Mutation trials of a minibinder against a NifU C-terminal domain-containing protein

The target was the NIF system FeS cluster assembly NifU C-terminal domain-containing protein from Halobacteriaceae.

Target sequence: MSADNSERPTGDVDPERDLTERVETFLARNFPQIQLHGGTAGVEGVDAESGEVWLALGGACSGCGISPMTVGAIQSRLPQEVPEISTVHVDAGGTGGHF

Starting binder sequence: SPSEEIWERLMSMLDKYYYLSPEDMKELNKRLEDFMEKNGIKPKNGIFSLEQVDKLEKFMNEFIEEKKREQ

All structures and binding effects described here were computed, and none was measured.

Trial 1. The binder mutations p.Met13Arg and p.Phe48Gln together sharply decreased predicted affinity relative to the starting design, the first incumbent. Met13 in helix 1 had packed against target Met69, and Phe48 in a loop against target Gly72. The variant could not be placed reliably on the target. Polar side chains may suit these nonpolar contacts poorly, but the two effects were not separated.

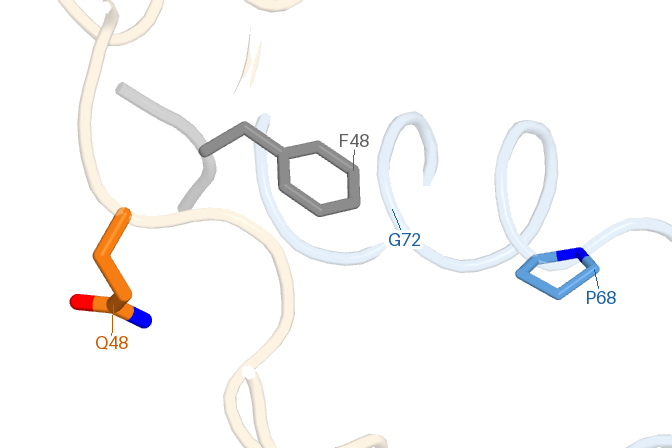
Binder p.Phe48Gln near target Pro68 and Gly72, with the old side chain in gray, the new one in orange and target residues in blue. Here and below, any dashes link polar atoms that lie close in one sampled model; the text counts only contacts that most of the models share.

Trial 2. With p.Leu32Tyr in helix 2, predicted binding was weaker. Like leucine, tyrosine lay against target Pro68 and Met69, but a backbone hydrogen bond made by binder Asn29 shifted from target Ile66 to Cys64. The larger ring may have disturbed the neighboring fit without finding new partners.

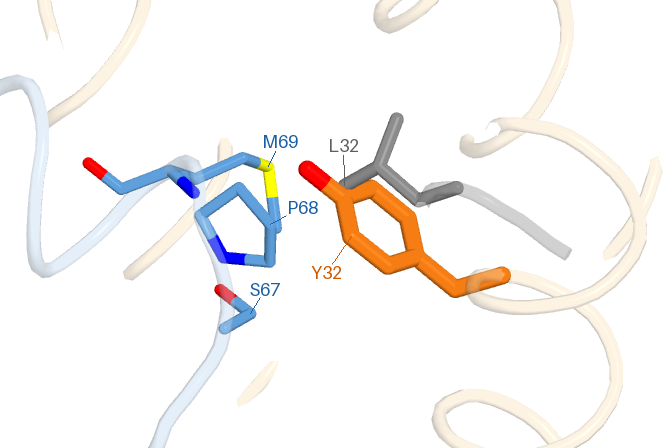
Binder p.Leu32Tyr with target Ser67, Pro68 and Met69.

Trial 3. The helix 1 pair p.Glu4Tyr and p.Leu14Met was disfavored by the calculation. Glu4 had formed a salt bridge with target Arg77, whereas the uncharged tyrosine found no lasting partner. Methionine kept the contacts of Leu14 with target Phe31 and Thr70 but lost Met69. Either loss could have outweighed a backbone hydrogen bond gained between binder Gly46 and target Ser76.

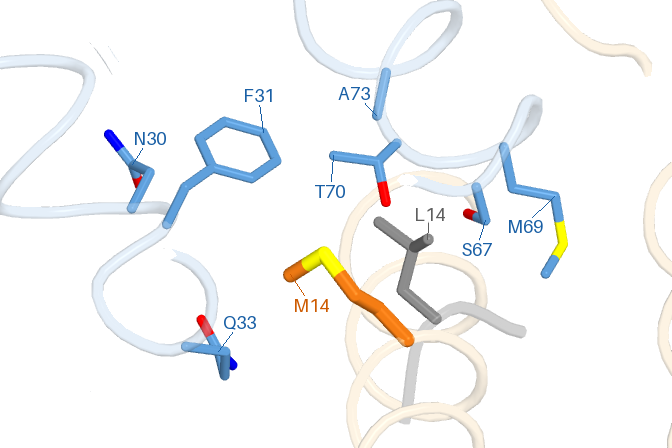
Binder p.Leu14Met with target residues including Phe31, Met69 and Thr70.

Trial 4. Predicted affinity increased with p.Leu28Phe in helix 2. Leu28 had made no persistent target contact, but phenylalanine reached target Met69, a flexible, sulfur-containing side chain well suited to packing against an aromatic ring. This apparently outweighed the loss of contacts from binder Tyr18 to target His37 and Gly65, and from binder Asn29 to target Ile66. The variant became the incumbent.

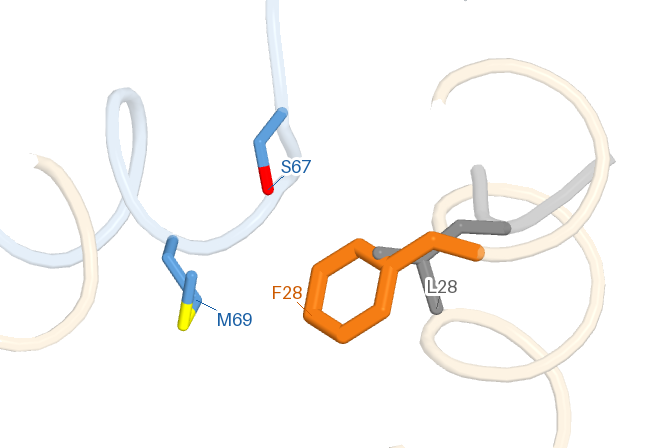
Binder p.Leu28Phe with target Ser67 and Met69.

Trial 5. The loop mutation p.Lys44Arg left predicted binding essentially unchanged. Arginine kept the positive charge and the backbone hydrogen bond to target Gln75, which needs no particular side chain. Its packing on target Phe99 was lost, as was that of binder Trp7 on target Phe26, at little apparent cost. The incumbent was retained.

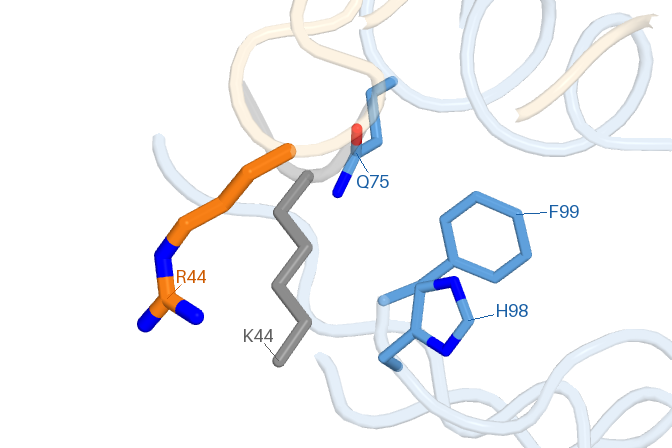
Binder p.Lys44Arg with target Gln75, His98 and Phe99.

Trial 6. Introducing p.Pro22Val in helix 2 decreased predicted affinity. Proline had only grazed target Cys64, while valine packed against it, and binder Tyr18 and Asn29 gained hydrogen bonds to target His37 and Cys64, respectively. These gains did not explain the result. Proline may have helped to shape the start of the helix.

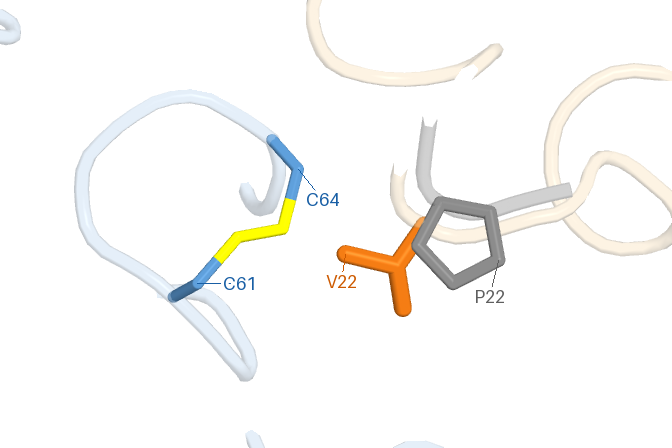
Binder p.Pro22Val with target Cys61 and Cys64.

Trial 7. Predicted binding was much weaker with p.Met11Val in helix 1. Methionine had rested on target Asn30 and Phe31, but valine kept neither contact, and binder Ser3 lost a hydrogen bond to target Gln80. The short, branched side chain probably could not span the gap, and it is also less suited to a helix.

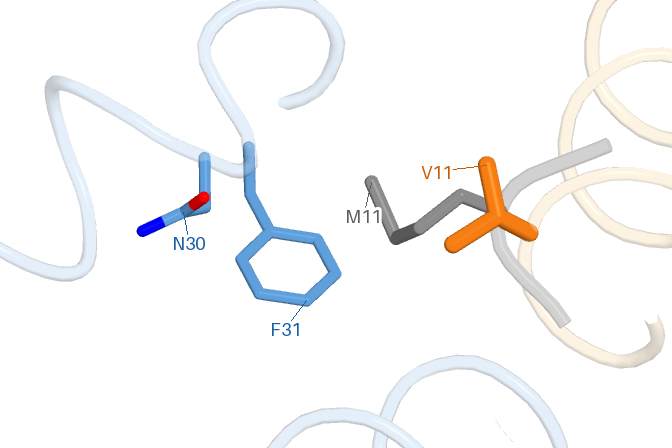
Binder p.Met11Val with target Asn30 and Phe31.

Trial 8. The calculation strongly disfavored p.Met13Phe combined with p.Met25Phe. Met13 had contacted target Met69, and Met25 in helix 2 had contacted target Cys64. No dependable pose emerged for the variant. Both replacements were hydrophobic, which suggested that a rigid ring fitted poorly at one or both sites where flexible methionine had been accommodated.

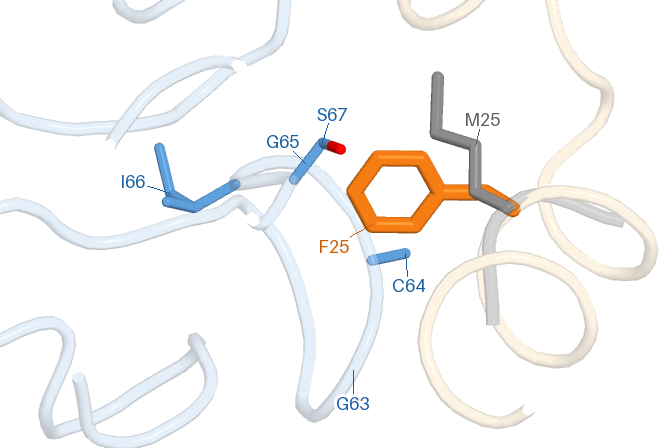
Binder p.Met25Phe, overlaid on the earlier design's pose, with target residues Gly63 to Ser67.

Trial 9. Together, p.Ile47Pro in the loop and p.Lys68Arg in helix 3 increased predicted affinity. Ile47 had lacked a stable target contact, whereas proline packed on target Gln75 and may have stiffened the loop. Neither residue at binder position 68 engaged the target consistently. Binder Tyr18, Lys26 and Asn29 regained contacts with target Gly65, Cys61 and Ile66, respectively, although Asn29 lost packing on target Ser67. Proline offered the more direct explanation, but its effect was not isolated. Both mutations passed into the new incumbent.

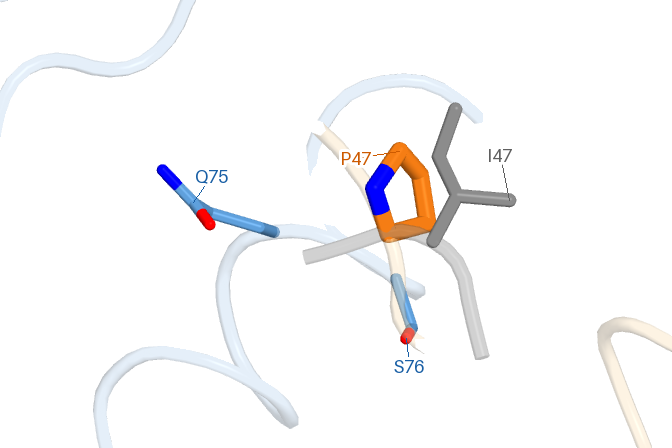
Binder p.Ile47Pro with target Gln75 and Ser76.

Trial 10. Combining p.Ser3Ala in helix 1 with p.Val53Met in helix 3 weakened predicted binding. Serine had brushed target Gln80, and alanine only brushed Gln80 and Ser76, while position 53 made no sustained contact in either form. Binder Tyr17 gained packing on target Met69, but binder Tyr18 and Met25 lost theirs on target Gly65 and Cys64. Any effect was therefore probably indirect.

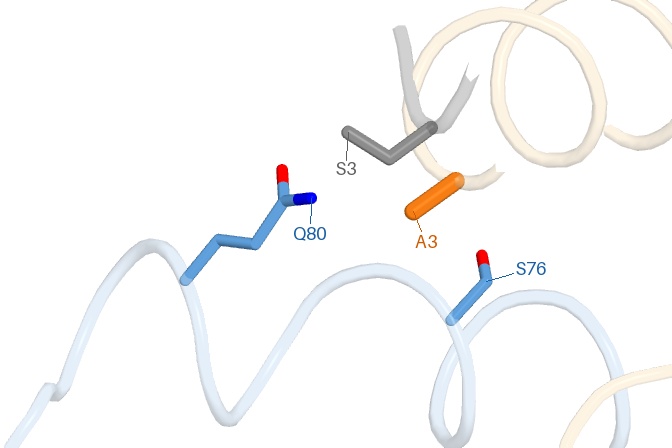
Binder p.Ser3Ala with target Ser76 and Gln80.

Trial 11. On its own, p.Met25Gln lowered predicted affinity. Glutamine gave up the packing on target Cys64 and only skimmed target His37. Binder Tyr17, Tyr18 and Lys26 lost contacts with target Ser67, Gly65 and Cys61, respectively, although binder Pro43 and Phe48 gained packing on target Pro68. A polar amide seemed a poor substitute for methionine beside the cysteine.

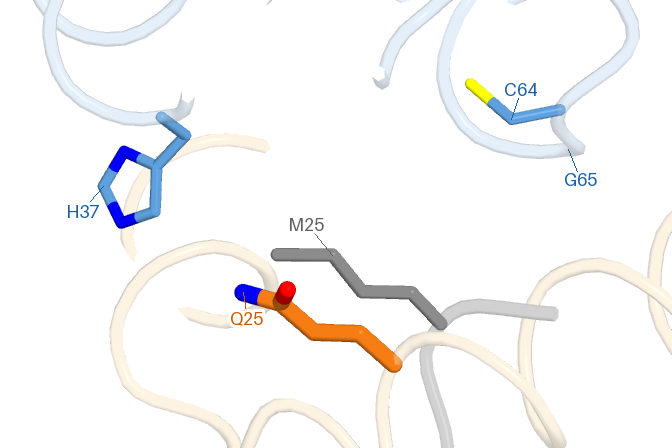
Binder p.Met25Gln with target His37, Cys64 and Gly65.

Trial 12. With p.Lys26Leu in helix 2 and p.Pro47Leu in the loop, predicted affinity stayed about the same. Lys26 had packed on target Cys61 and Gly63, and leucine covered Gly63 and Cys64 instead. Leu47 lost target Gln75 and made only marginal contact with Ser76, while binder Pro43 lost its contacts with target Val71 and Gln75. Gains in helix 2, including Asn29 on target Pro68 and Leu32 on target Met69, may have offset these losses. The incumbent was kept.

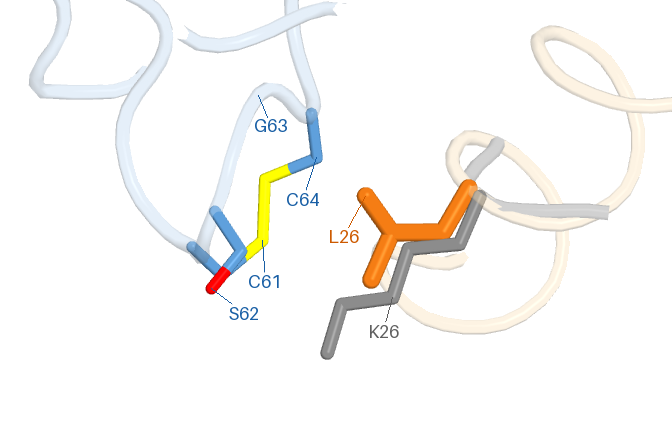
Binder p.Lys26Leu with target residues Cys61 to Cys64.

Trial 13. A large decrease in predicted affinity followed p.Asn29Phe with p.Pro47Ser. Asn29 in helix 2 had hydrogen-bonded to the backbone of target Gly63 and Ile66. Phenylalanine packed on target Gly65 and Pro68 but could not supply those bonds, and Ser47 lost target Gln75. Binder Tyr17 and Tyr18 also lost contacts with target Gly65, despite new helix 1 packing on target Phe31 and Ile34. Leaving the target loop's backbone without polar partners was a plausible cause, though serine may have contributed.

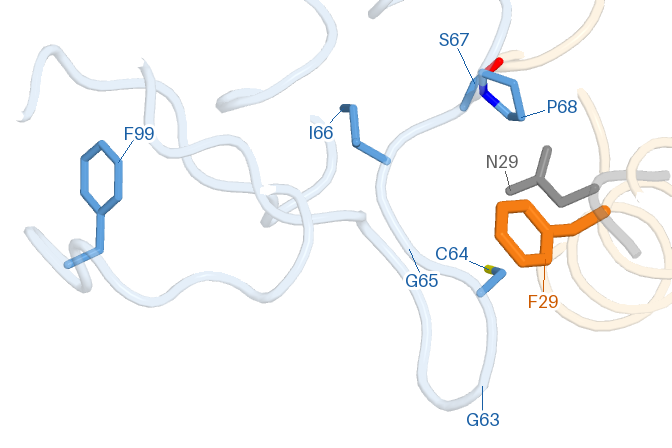
Binder p.Asn29Phe with target residues Gly63 to Pro68 and Phe99.

Trial 14. The mutations p.Leu10Asp in helix 1 and p.Met60Gln in helix 3 were heavily disfavored by the calculation. Leu10 had covered target Gly72 and Ala73, and Met60 had met target Met69. The variant's pose was too uncertain to assign contacts. Burying a carboxylate or an amide against these nonpolar residues would be expected to cost hydration with little in return.

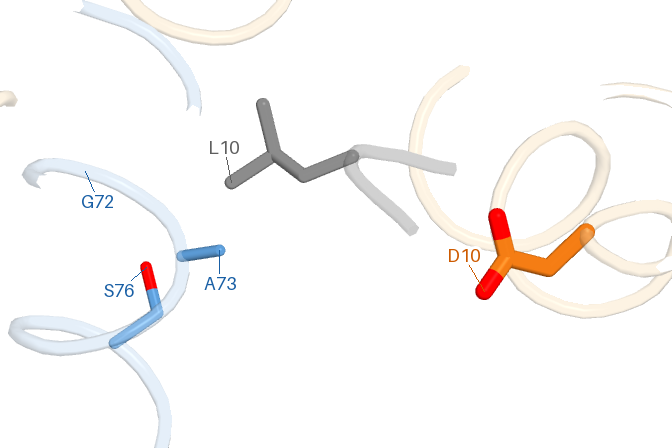
Binder p.Leu10Asp, overlaid on the earlier design's pose, with target Gly72, Ala73 and Ser76.

Trial 15. Predicted binding was weaker for p.Met25Asn with p.Phe48Tyr. Asparagine lost target Cys64, and binder Tyr17, Tyr18 and Asn29 lost contacts with target Gly65 or Gly63. Tyrosine preserved the packing on target Gly72 and added packing and a hydrogen bond to the backbone of target Pro68. The resemblance to trial 11 pointed to position 25, leaving the effect of Tyr48 unresolved.

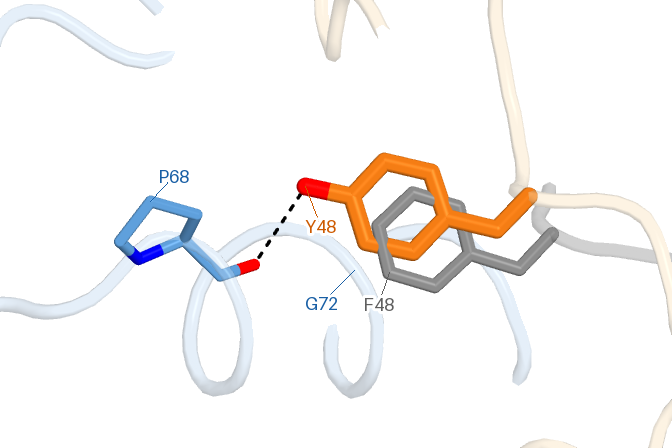
Binder p.Phe48Tyr with target Pro68 and Gly72.

Trial 16. Predicted affinity fell steeply with p.Glu4Asn and p.Tyr17Lys, both in helix 1. Glu4 had paired with target Arg77, and Tyr17 had hydrogen-bonded to the backbone of target Gly65 while lying against Gly65 and Ser67. The calculation produced no reliable binding arrangement. Removal of the negative charge, the aromatic ring or both could have been responsible.

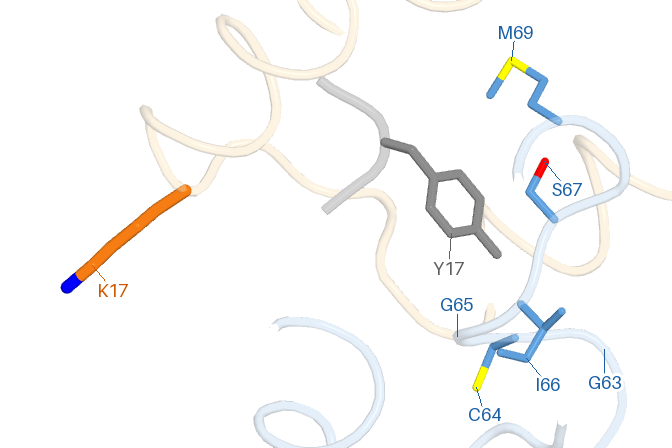
Binder p.Tyr17Lys, overlaid on the earlier design's pose, with target residues Gly63 to Ser67 and Met69.

Trial 17. For p.Tyr18Asp in helix 1 with p.Leu32Glu in helix 2, predicted binding was far weaker. Tyr18 had packed on target Gln33, His37 and Gly65 and hydrogen-bonded to the Gly65 backbone, whereas aspartate kept only Gln33. Glu32 traded packing on target Pro68 for a hydrogen bond to the backbone of target Met69. Binder Tyr17 lost its bond to target Gly65, and binder Pro43 its contacts with target Val71 and Gln75. The carboxylates apparently could not make up for the lost packing.

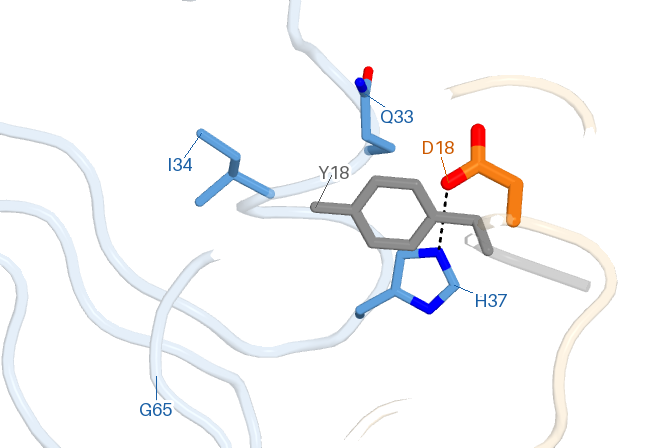
Binder p.Tyr18Asp with target Gln33, Ile34, His37 and Gly65.

The best design was the incumbent from trial 9, carrying p.Leu28Phe, p.Ile47Pro and p.Lys68Arg. Its interface was modelled with confidence, and its predicted binding was much stronger than that of the starting design.

Final binder sequence: SPSEEIWERLMSMLDKYYYLSPEDMKEFNKRLEDFMEKNGIKPKNGPFSLEQVDKLEKFMNEFIEEKRREQ

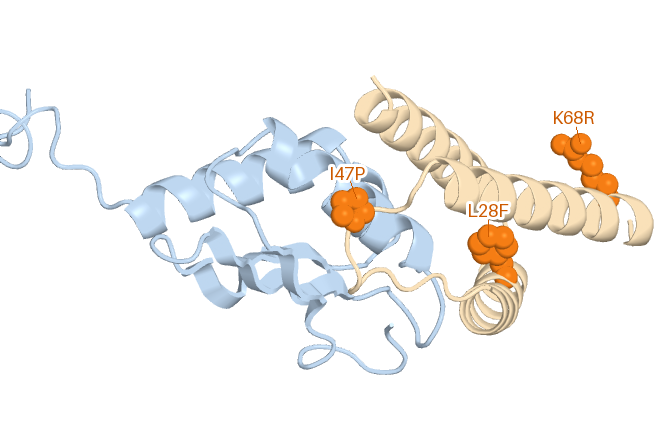
The final complex, with the target in pale blue, the binder in pale orange and side chains that differ from the start as orange spheres.

Overall, the predictions favored nonpolar coverage of target Pro68 to Ala73, with binder Met13, Leu14, Phe28 and Met60 around Met69, Leu32 and Met36 on Pro68, and Leu10 and Phe48 on Gly72. At target Phe31, beside binder Trp7, they favored the long Met11. The target's Cys61 to Ser67 loop was best matched by Met25 against Cys64 and by hydrogen bonds to its backbone from binder Tyr17, Tyr18 and Asn29. At the edges, the preferred design kept the acidic Glu4 opposite target Arg77 and placed Pro47 against target Gln75. Single mutations argued against shortening Met11, making position 25 polar, enlarging Leu32 to tyrosine or replacing Pro22 with valine. Paired mutations, less conclusively, argued against charged or polar residues at the nonpolar contacts, rings at positions 13 or 25, and removal of the side chains that hydrogen-bonded to the target loop.